User: The target is CsgE, a curli production assembly/transport component from Salmonella typhi.

Target sequence: NEVEVEVPGLLTDHTVSSIGHEFYRAFSDKWESEYTGNLTINERPSARWGSWITITVNQDVIFQTFLFPMKRDFEKTVVFALAQTEEALNRRQIDQTLLSTSDLARDEF

Starting minibinder: SNEVTEETLQYYKDRIKRLQAKEEYFSEERKLYLDEAQGYIEMLEIYLKQGESQSAKKQLVEWAEDLLQEVEQ

Folding the sequences together gives this model.
């Protein structure tokens, strides 16, 4: 069955600080991915570097970054997160495909 | 190749340590840049341990390098 119930991808906000919520809002406004699974954006305040942000799929961390409090760092961090999260999701899919293909090819040993 | 490696990490850790030894003579702006650069290098260390992509690691190195150049000028 090629077609199953297709659920749009969900972003879940687990941030706690005002700057964390702002990061989530900026990320979600710009997130344009065909990924249909759930992503969660999590925050752990850091005493030294502002906030520690993790983006998770099924509790697996696929991207993480400090969210420095400087204004100039905020927007570049959002752009970085968007690009790297998409790359990480694509790499997870490629790794799954390569593992399956590699298993078949390696059976000839 | 120009891969980001443990040698890259050690190079930046050493460079930051040398600058921190004279940090008391820096302006407030240079101290902030040095702190941010250290933050990016600490992220780089985490990325190396967790196997993040080369593009992510290279981005951290670029940001750290830009900040450190400002500190050193």

Model: All structures and binding outcomes here are predictions from modeled complexes, not measurements.

User: The binder's loop residue S53 hydrogen-bonds to target Q84. After S53H, does the binder bind more or less avidly?

Model: Far less avidly, the prediction suggests. No reliable bound arrangement emerges, so the cause is uncertain, though the ring may fit poorly where serine sits. The starting design remains the running best.

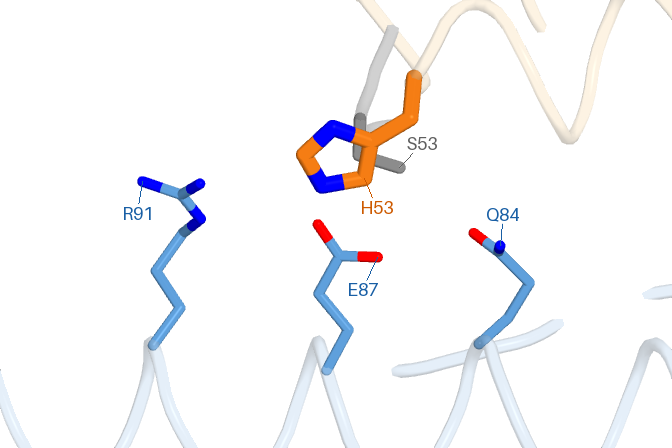
S53H is shown near target Q84, E87 and R91, with the old side chain gray, the new one orange and target residues blue. Each close-up shows one of several predicted models, with close polar atoms joined by dashes; the text goes by what most predictions agree on, which may be fewer bonds.

User: Y40, in the binder's second helix, rests against target F68 and hydrogen-bonds to K76. Can the Y40F variant out-bind the running best?

Model: No, it is predicted to fall far short, and its placement on the target is uncertain. Phenylalanine lacks only the hydroxyl, which suggests that this polar group matters near target K76.

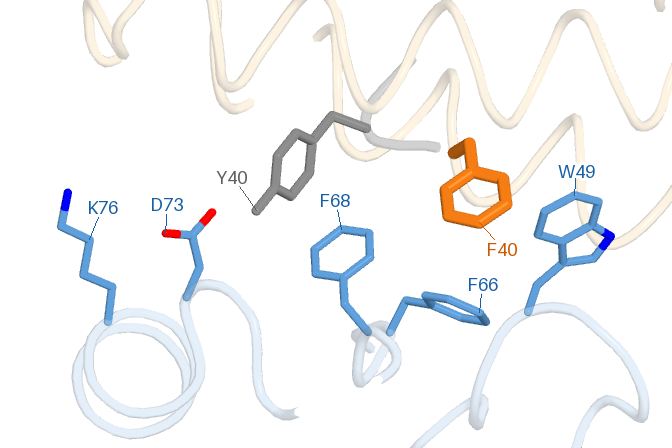
Y40F is shown with target W49, F66, F68, D73 and K76.

User: Next door, binder G39 just grazes target W49, F66 and F68. Can G39Y be regarded as beneficial for engaging the target?

Model: No, it is predicted to be highly detrimental. The model finds no convincing complex. Glycine may let the helix lie close to these aromatic residues, leaving little room for a tyrosine.

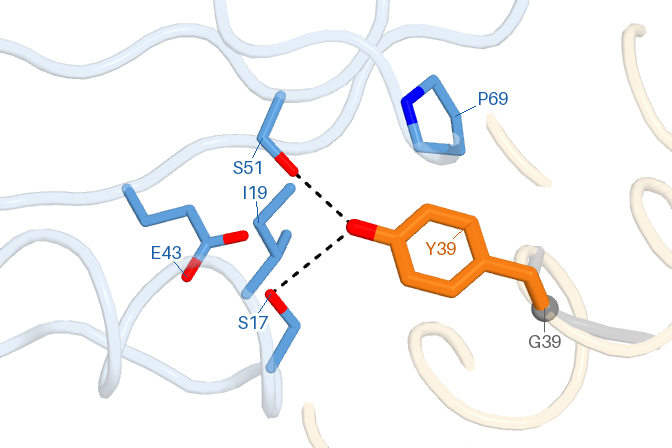
G39Y is shown with the old binder laid onto the new pose, near target S17, I19, E43, S51 and P69.

User: Binder Q38, also in the second helix, hydrogen-bonds to target R48 and leans on W49. Could Q38D boost binding?

Model: Yes, a large boost is predicted. D38 forms a salt bridge with target R48 and still touches W49. Binder D35 gains a backbone hydrogen bond to target W49, while binder E42 and S53 lose their hydrogen bonds to target W49 and Q84. Giving the arginine a negatively charged partner probably outweighs those losses. Q38D is carried forward in the running best.

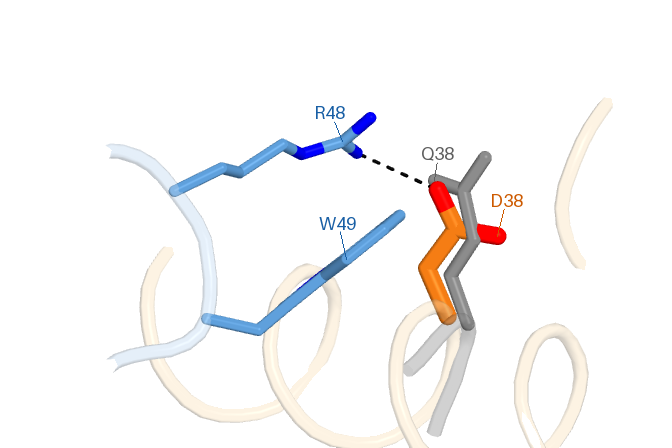
Q38D is shown with target R48 and W49.

User: Binder S53 now only brushes target Q84, E87 and R91. Suppose S53D is introduced. What happens to binding?

Model: Predicted binding decreases sharply, with no dependable docking geometry. Repulsion between the aspartate and target E87 is plausible, but there are no trustworthy contacts to confirm it.

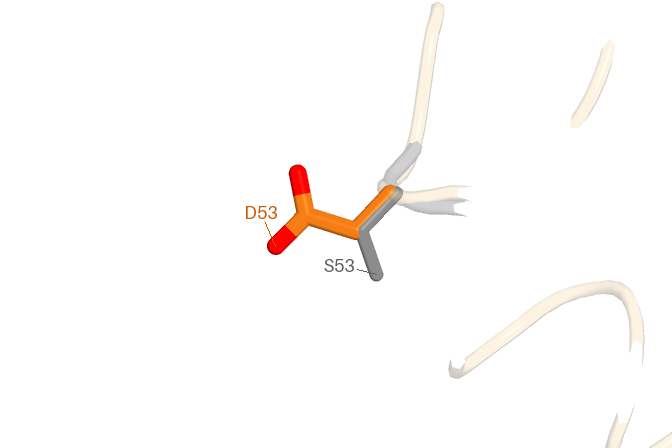
S53D is shown with the old binder laid onto the new pose and no target residue close enough to draw.

User: W63, in the binder's third helix, lies against target K76 and F80. True or false: relative to the running best, W63F would favor binding.

Model: False; it is predicted to disfavor binding. F63 touches the same two residues, but binder E36 loses its salt bridge with target R72, and binder Y40 shifts its hydrogen bond from target K76 to D73. The smaller ring may let this edge of the interface settle differently.

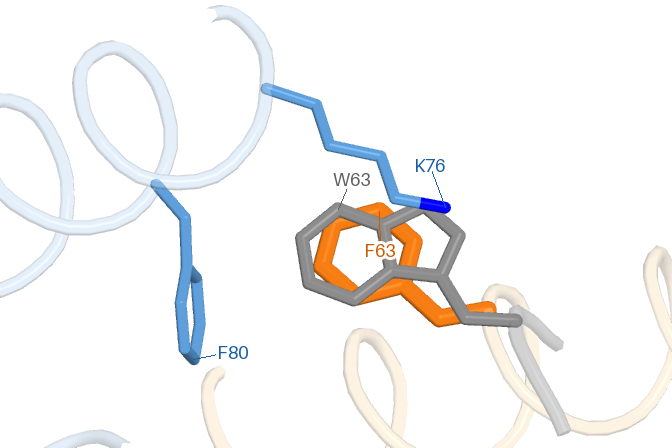
W63F is shown with target K76 and F80.

User: L32, in the binder's second helix, has no consistent contact with the target. After L32I, is binding more or less avid?

Model: More avid, according to the model. I32 makes no consistent contact either. Farther away, binder E52 gains a salt bridge with target R91, and binder S53 a hydrogen bond to target E87. The effect may be indirect, as local contacts do not explain it. L32I joins Q38D in the running best.

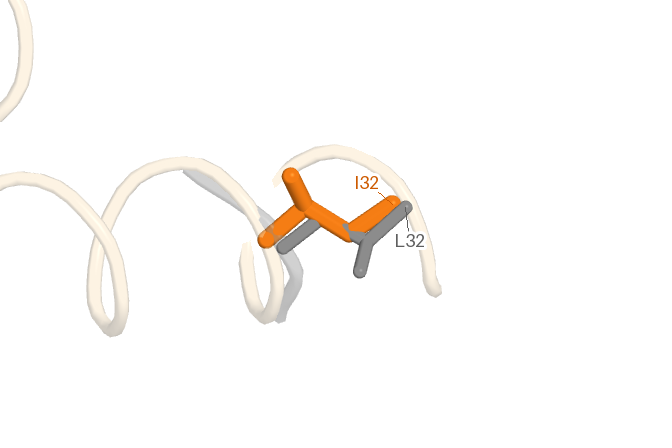
L32I is shown with no target residue close enough to draw.

User: Binder I46, farther along that helix, now makes only glancing contact with target Q64. Can I46Q out-bind the running best?

Model: No, its computed binding falls far short. Q46 also just skims target Q64, but binder M43 loses its packing against Q64, binder Y47 its packing against target F80, and binder Y40 its hydrogen bond to target K76. Isoleucine may support the neighboring side chains in a way that polar glutamine cannot.

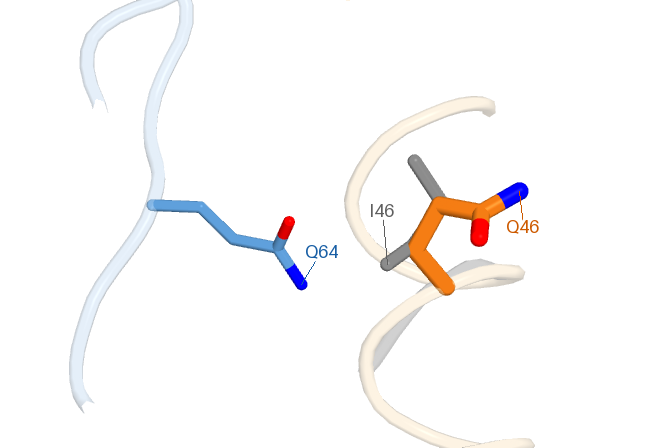
I46Q is shown with target Q64.

User: Binder G39 still sits lightly against target W49, F66 and F68. Can G39L be regarded as beneficial?

Model: No, the prediction is strongly detrimental. L39 does pack against target W49, F66 and L67, and binder E42 gains bonds to target R48 and W49. However, binder D35 loses its salt bridge and packing with target R48 and its backbone hydrogen bond to W49. The added bulk probably shifts the helix.

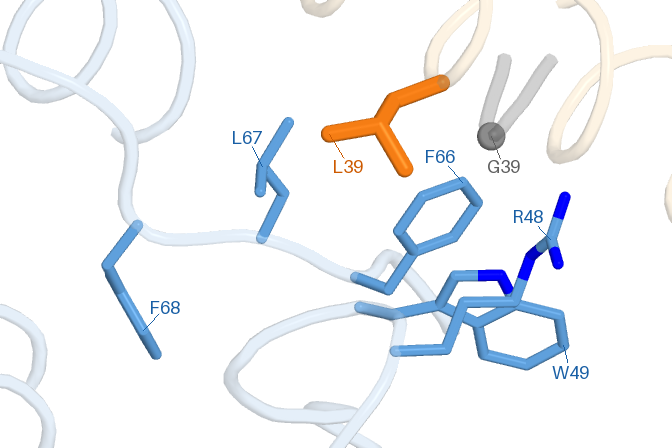
G39L is shown with target R48, W49, F66, L67 and F68.

User: Y47, in the binder's second helix, hydrogen-bonds to the backbone of target Q64 and contacts F80. Could Y47F boost binding?

Model: No, it is expected to reduce binding greatly. F47 still meets target F80 but cannot make the hydrogen bond, and binder D35 and E36 lose some contacts too. The hydroxyl likely pins the helix to the target strand that carries Q64.

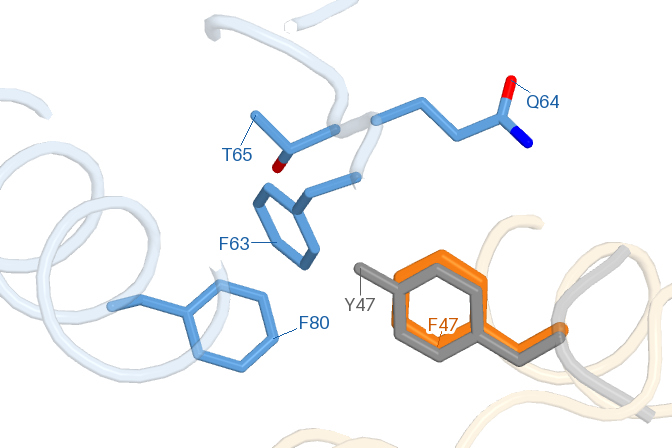
Y47F is shown with target F63, Q64, T65 and F80.

User: What happens to binding if G39M puts a flexible side chain where the binder's glycine skims target W49, F66 and F68?

Model: Modeled binding decreases steeply. M39 packs against all three, yet binder D35 again loses its packing with target R48 and its backbone hydrogen bond to W49. Tyrosine, leucine and methionine all fare badly here, so size is the likely problem.

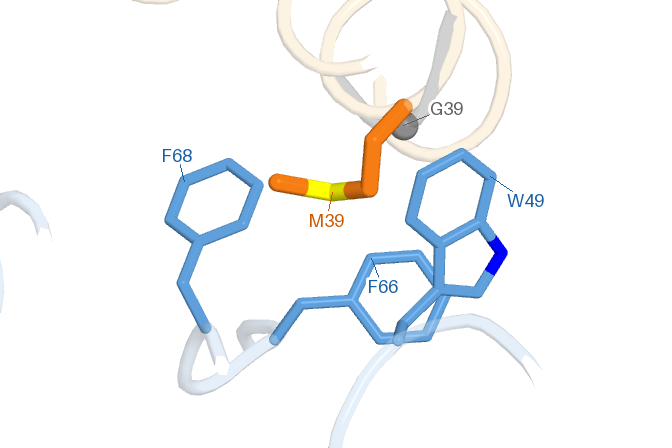
G39M is shown with target W49, F66 and F68.

User: True or false: W63Q, replacing the binder's ring against target K76 and F80 with an amide, would favor binding.

Model: False; it would slightly disfavor predicted binding. Q63 hardly reaches target D73, K76 and T77, and the salt bridge from binder E36 to target R72 is lost. New contacts from binder Y40 to target D73 and from binder L67 to target R72 may partly compensate.

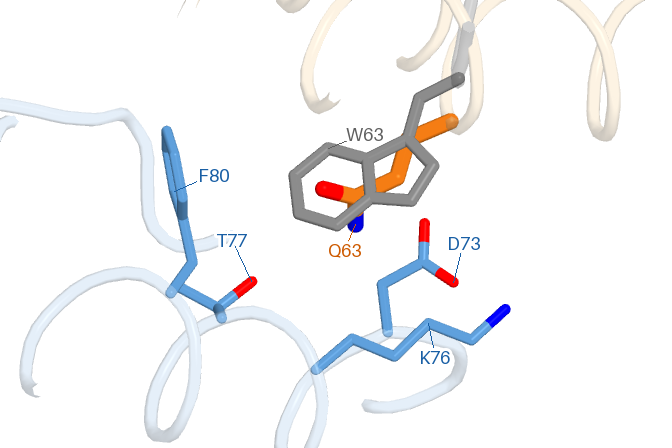
W63Q is shown with target D73, K76, T77 and F80.

User: Back to binder Y47, which links the backbone of target Q64 with F80. After Y47L, does the binder bind more or less avidly?

Model: Much less avidly, by prediction, and the binder cannot be placed with confidence. Leucine has neither the ring nor the hydroxyl. Together with Y47F, this suggests that hydrophobicity alone is not enough here.

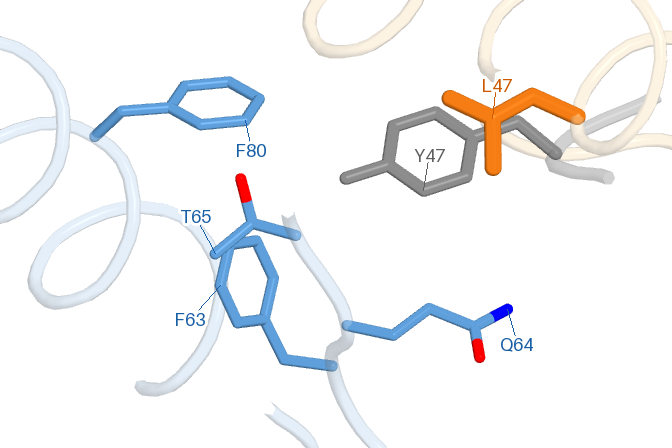
Y47L is shown with target F63, Q64, T65 and F80.

User: With L32I present, binder W63 still rests on target K76 and F80. Can W63F out-bind the running best in this setting?

Model: No, the two roughly tie in predicted binding, and W63 stays. F63 keeps both contacts. Binder E36 again loses its salt bridge with target R72, while binder L67 now packs against that arginine, perhaps offsetting the loss. The cost of this replacement seems to depend on the rest of the binder.

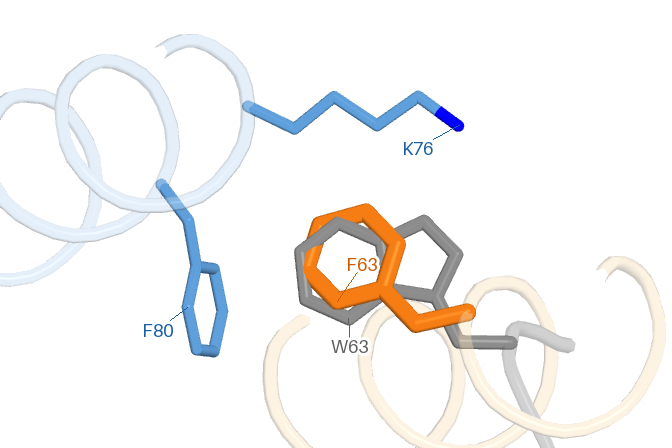
W63F is shown beside target K76 and F80.

User: The binder's loop residue E52 forms a salt bridge with target R91. Can E52Y be regarded as beneficial?

Model: Yes, it is predicted to be slightly beneficial. Y52 gives up the salt bridge, packs against target F63 and hydrogen-bonds to both the backbone and side chain of Q64. Binder Y47 gains packing with target Q64, and binder S55 a hydrogen bond to target Q84. Tyrosine likely suits this strand by offering both a ring and a polar tip. E52Y enters the running best.

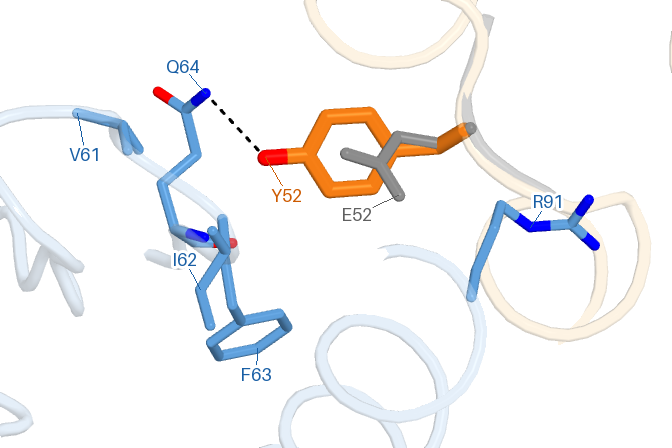
E52Y is shown with target V61, I62, F63, Q64 and R91.

User: A56, in the binder's third helix, sits against target Q84. Could A56Y boost binding?

Model: No, a large reduction is predicted, and no well-defined complex results. Alanine probably fits a tight space against the target helix that cannot take a tyrosine.

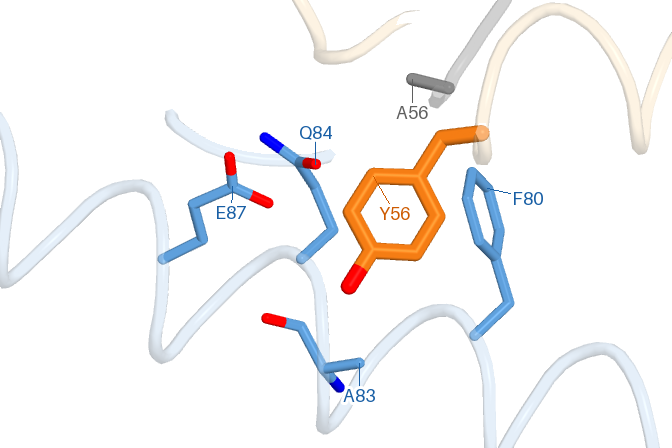
A56Y is shown with target F80, A83, Q84 and E87.

User: Binder S53 lightly touches target Q84 and E87. If S53R is introduced, what happens to binding?

Model: Predicted binding stays about level, so S53 is kept. R53 packs against target E87 and forms a salt bridge with it, but also lies near the like-charged R91. Binder Y47 loses contact with target F80, and binder Y52 its bond to the backbone of target Q64. The gains and losses may cancel.

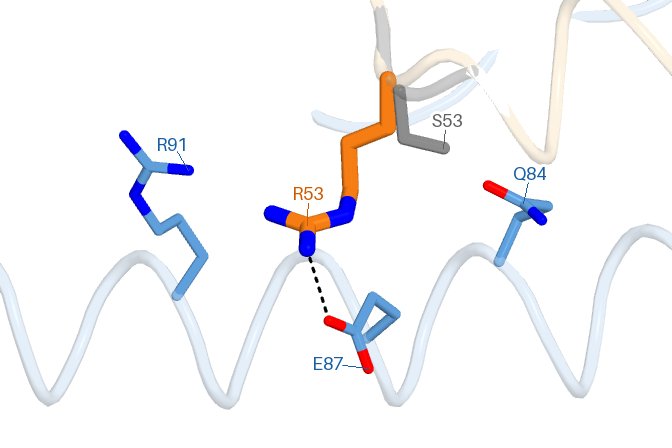
S53R is shown with target Q84, E87 and R91.

User: Which design comes out best overall?

Model: L32I+Q38D+E52Y, which has a confidently modeled interface and is predicted to bind far better than the start.

Its sequence: SNEVTEETLQYYKDRIKRLQAKEEYFSEERKIYLDEADGYIEMLEIYLKQGYSQSAKKQLVEWAEDLLQEVEQ

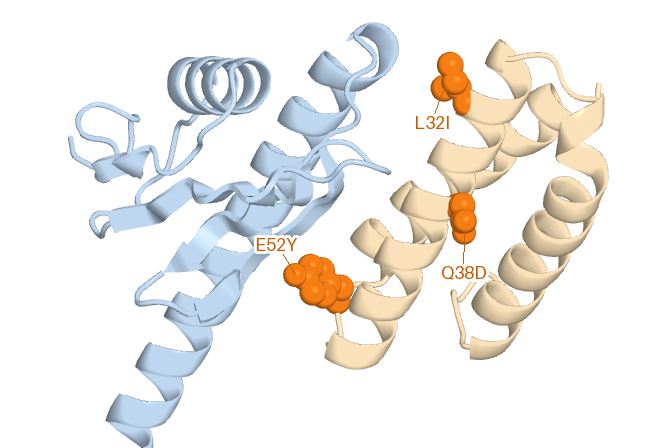
The whole final complex is shown with the target pale blue, the binder pale orange and the side chains of L32I+Q38D+E52Y as orange spheres.

User: What does this target want from a binder?

Model: The predictions favor acidic side chains facing the target's arginines: binder D35 and D38 at target R48, and binder E36 at target R72. They also favor tyrosines, hydroxyls included, at binder position 40 beside target F68 and at 47 and, more modestly, 52 along the target's Q64 strand. Isoleucine is preferred to leucine at binder position 32 and to glutamine at 46, apparently for indirect reasons.

Binder M43 covers target Q64, T65 and F66, while binder Q59, L60 and W63 gather around target F80. Of these, only W63 is varied, and neither alternative improves on it.

The predictions argue against bulk at binder G39 and A56, against removing the hydroxyl of Y40 or Y47, and against histidine or aspartate at 53, where serine serves and arginine is tolerated. Where the binder's helices come closest to the target, they favor keeping side chains small, even when a larger one would add contacts.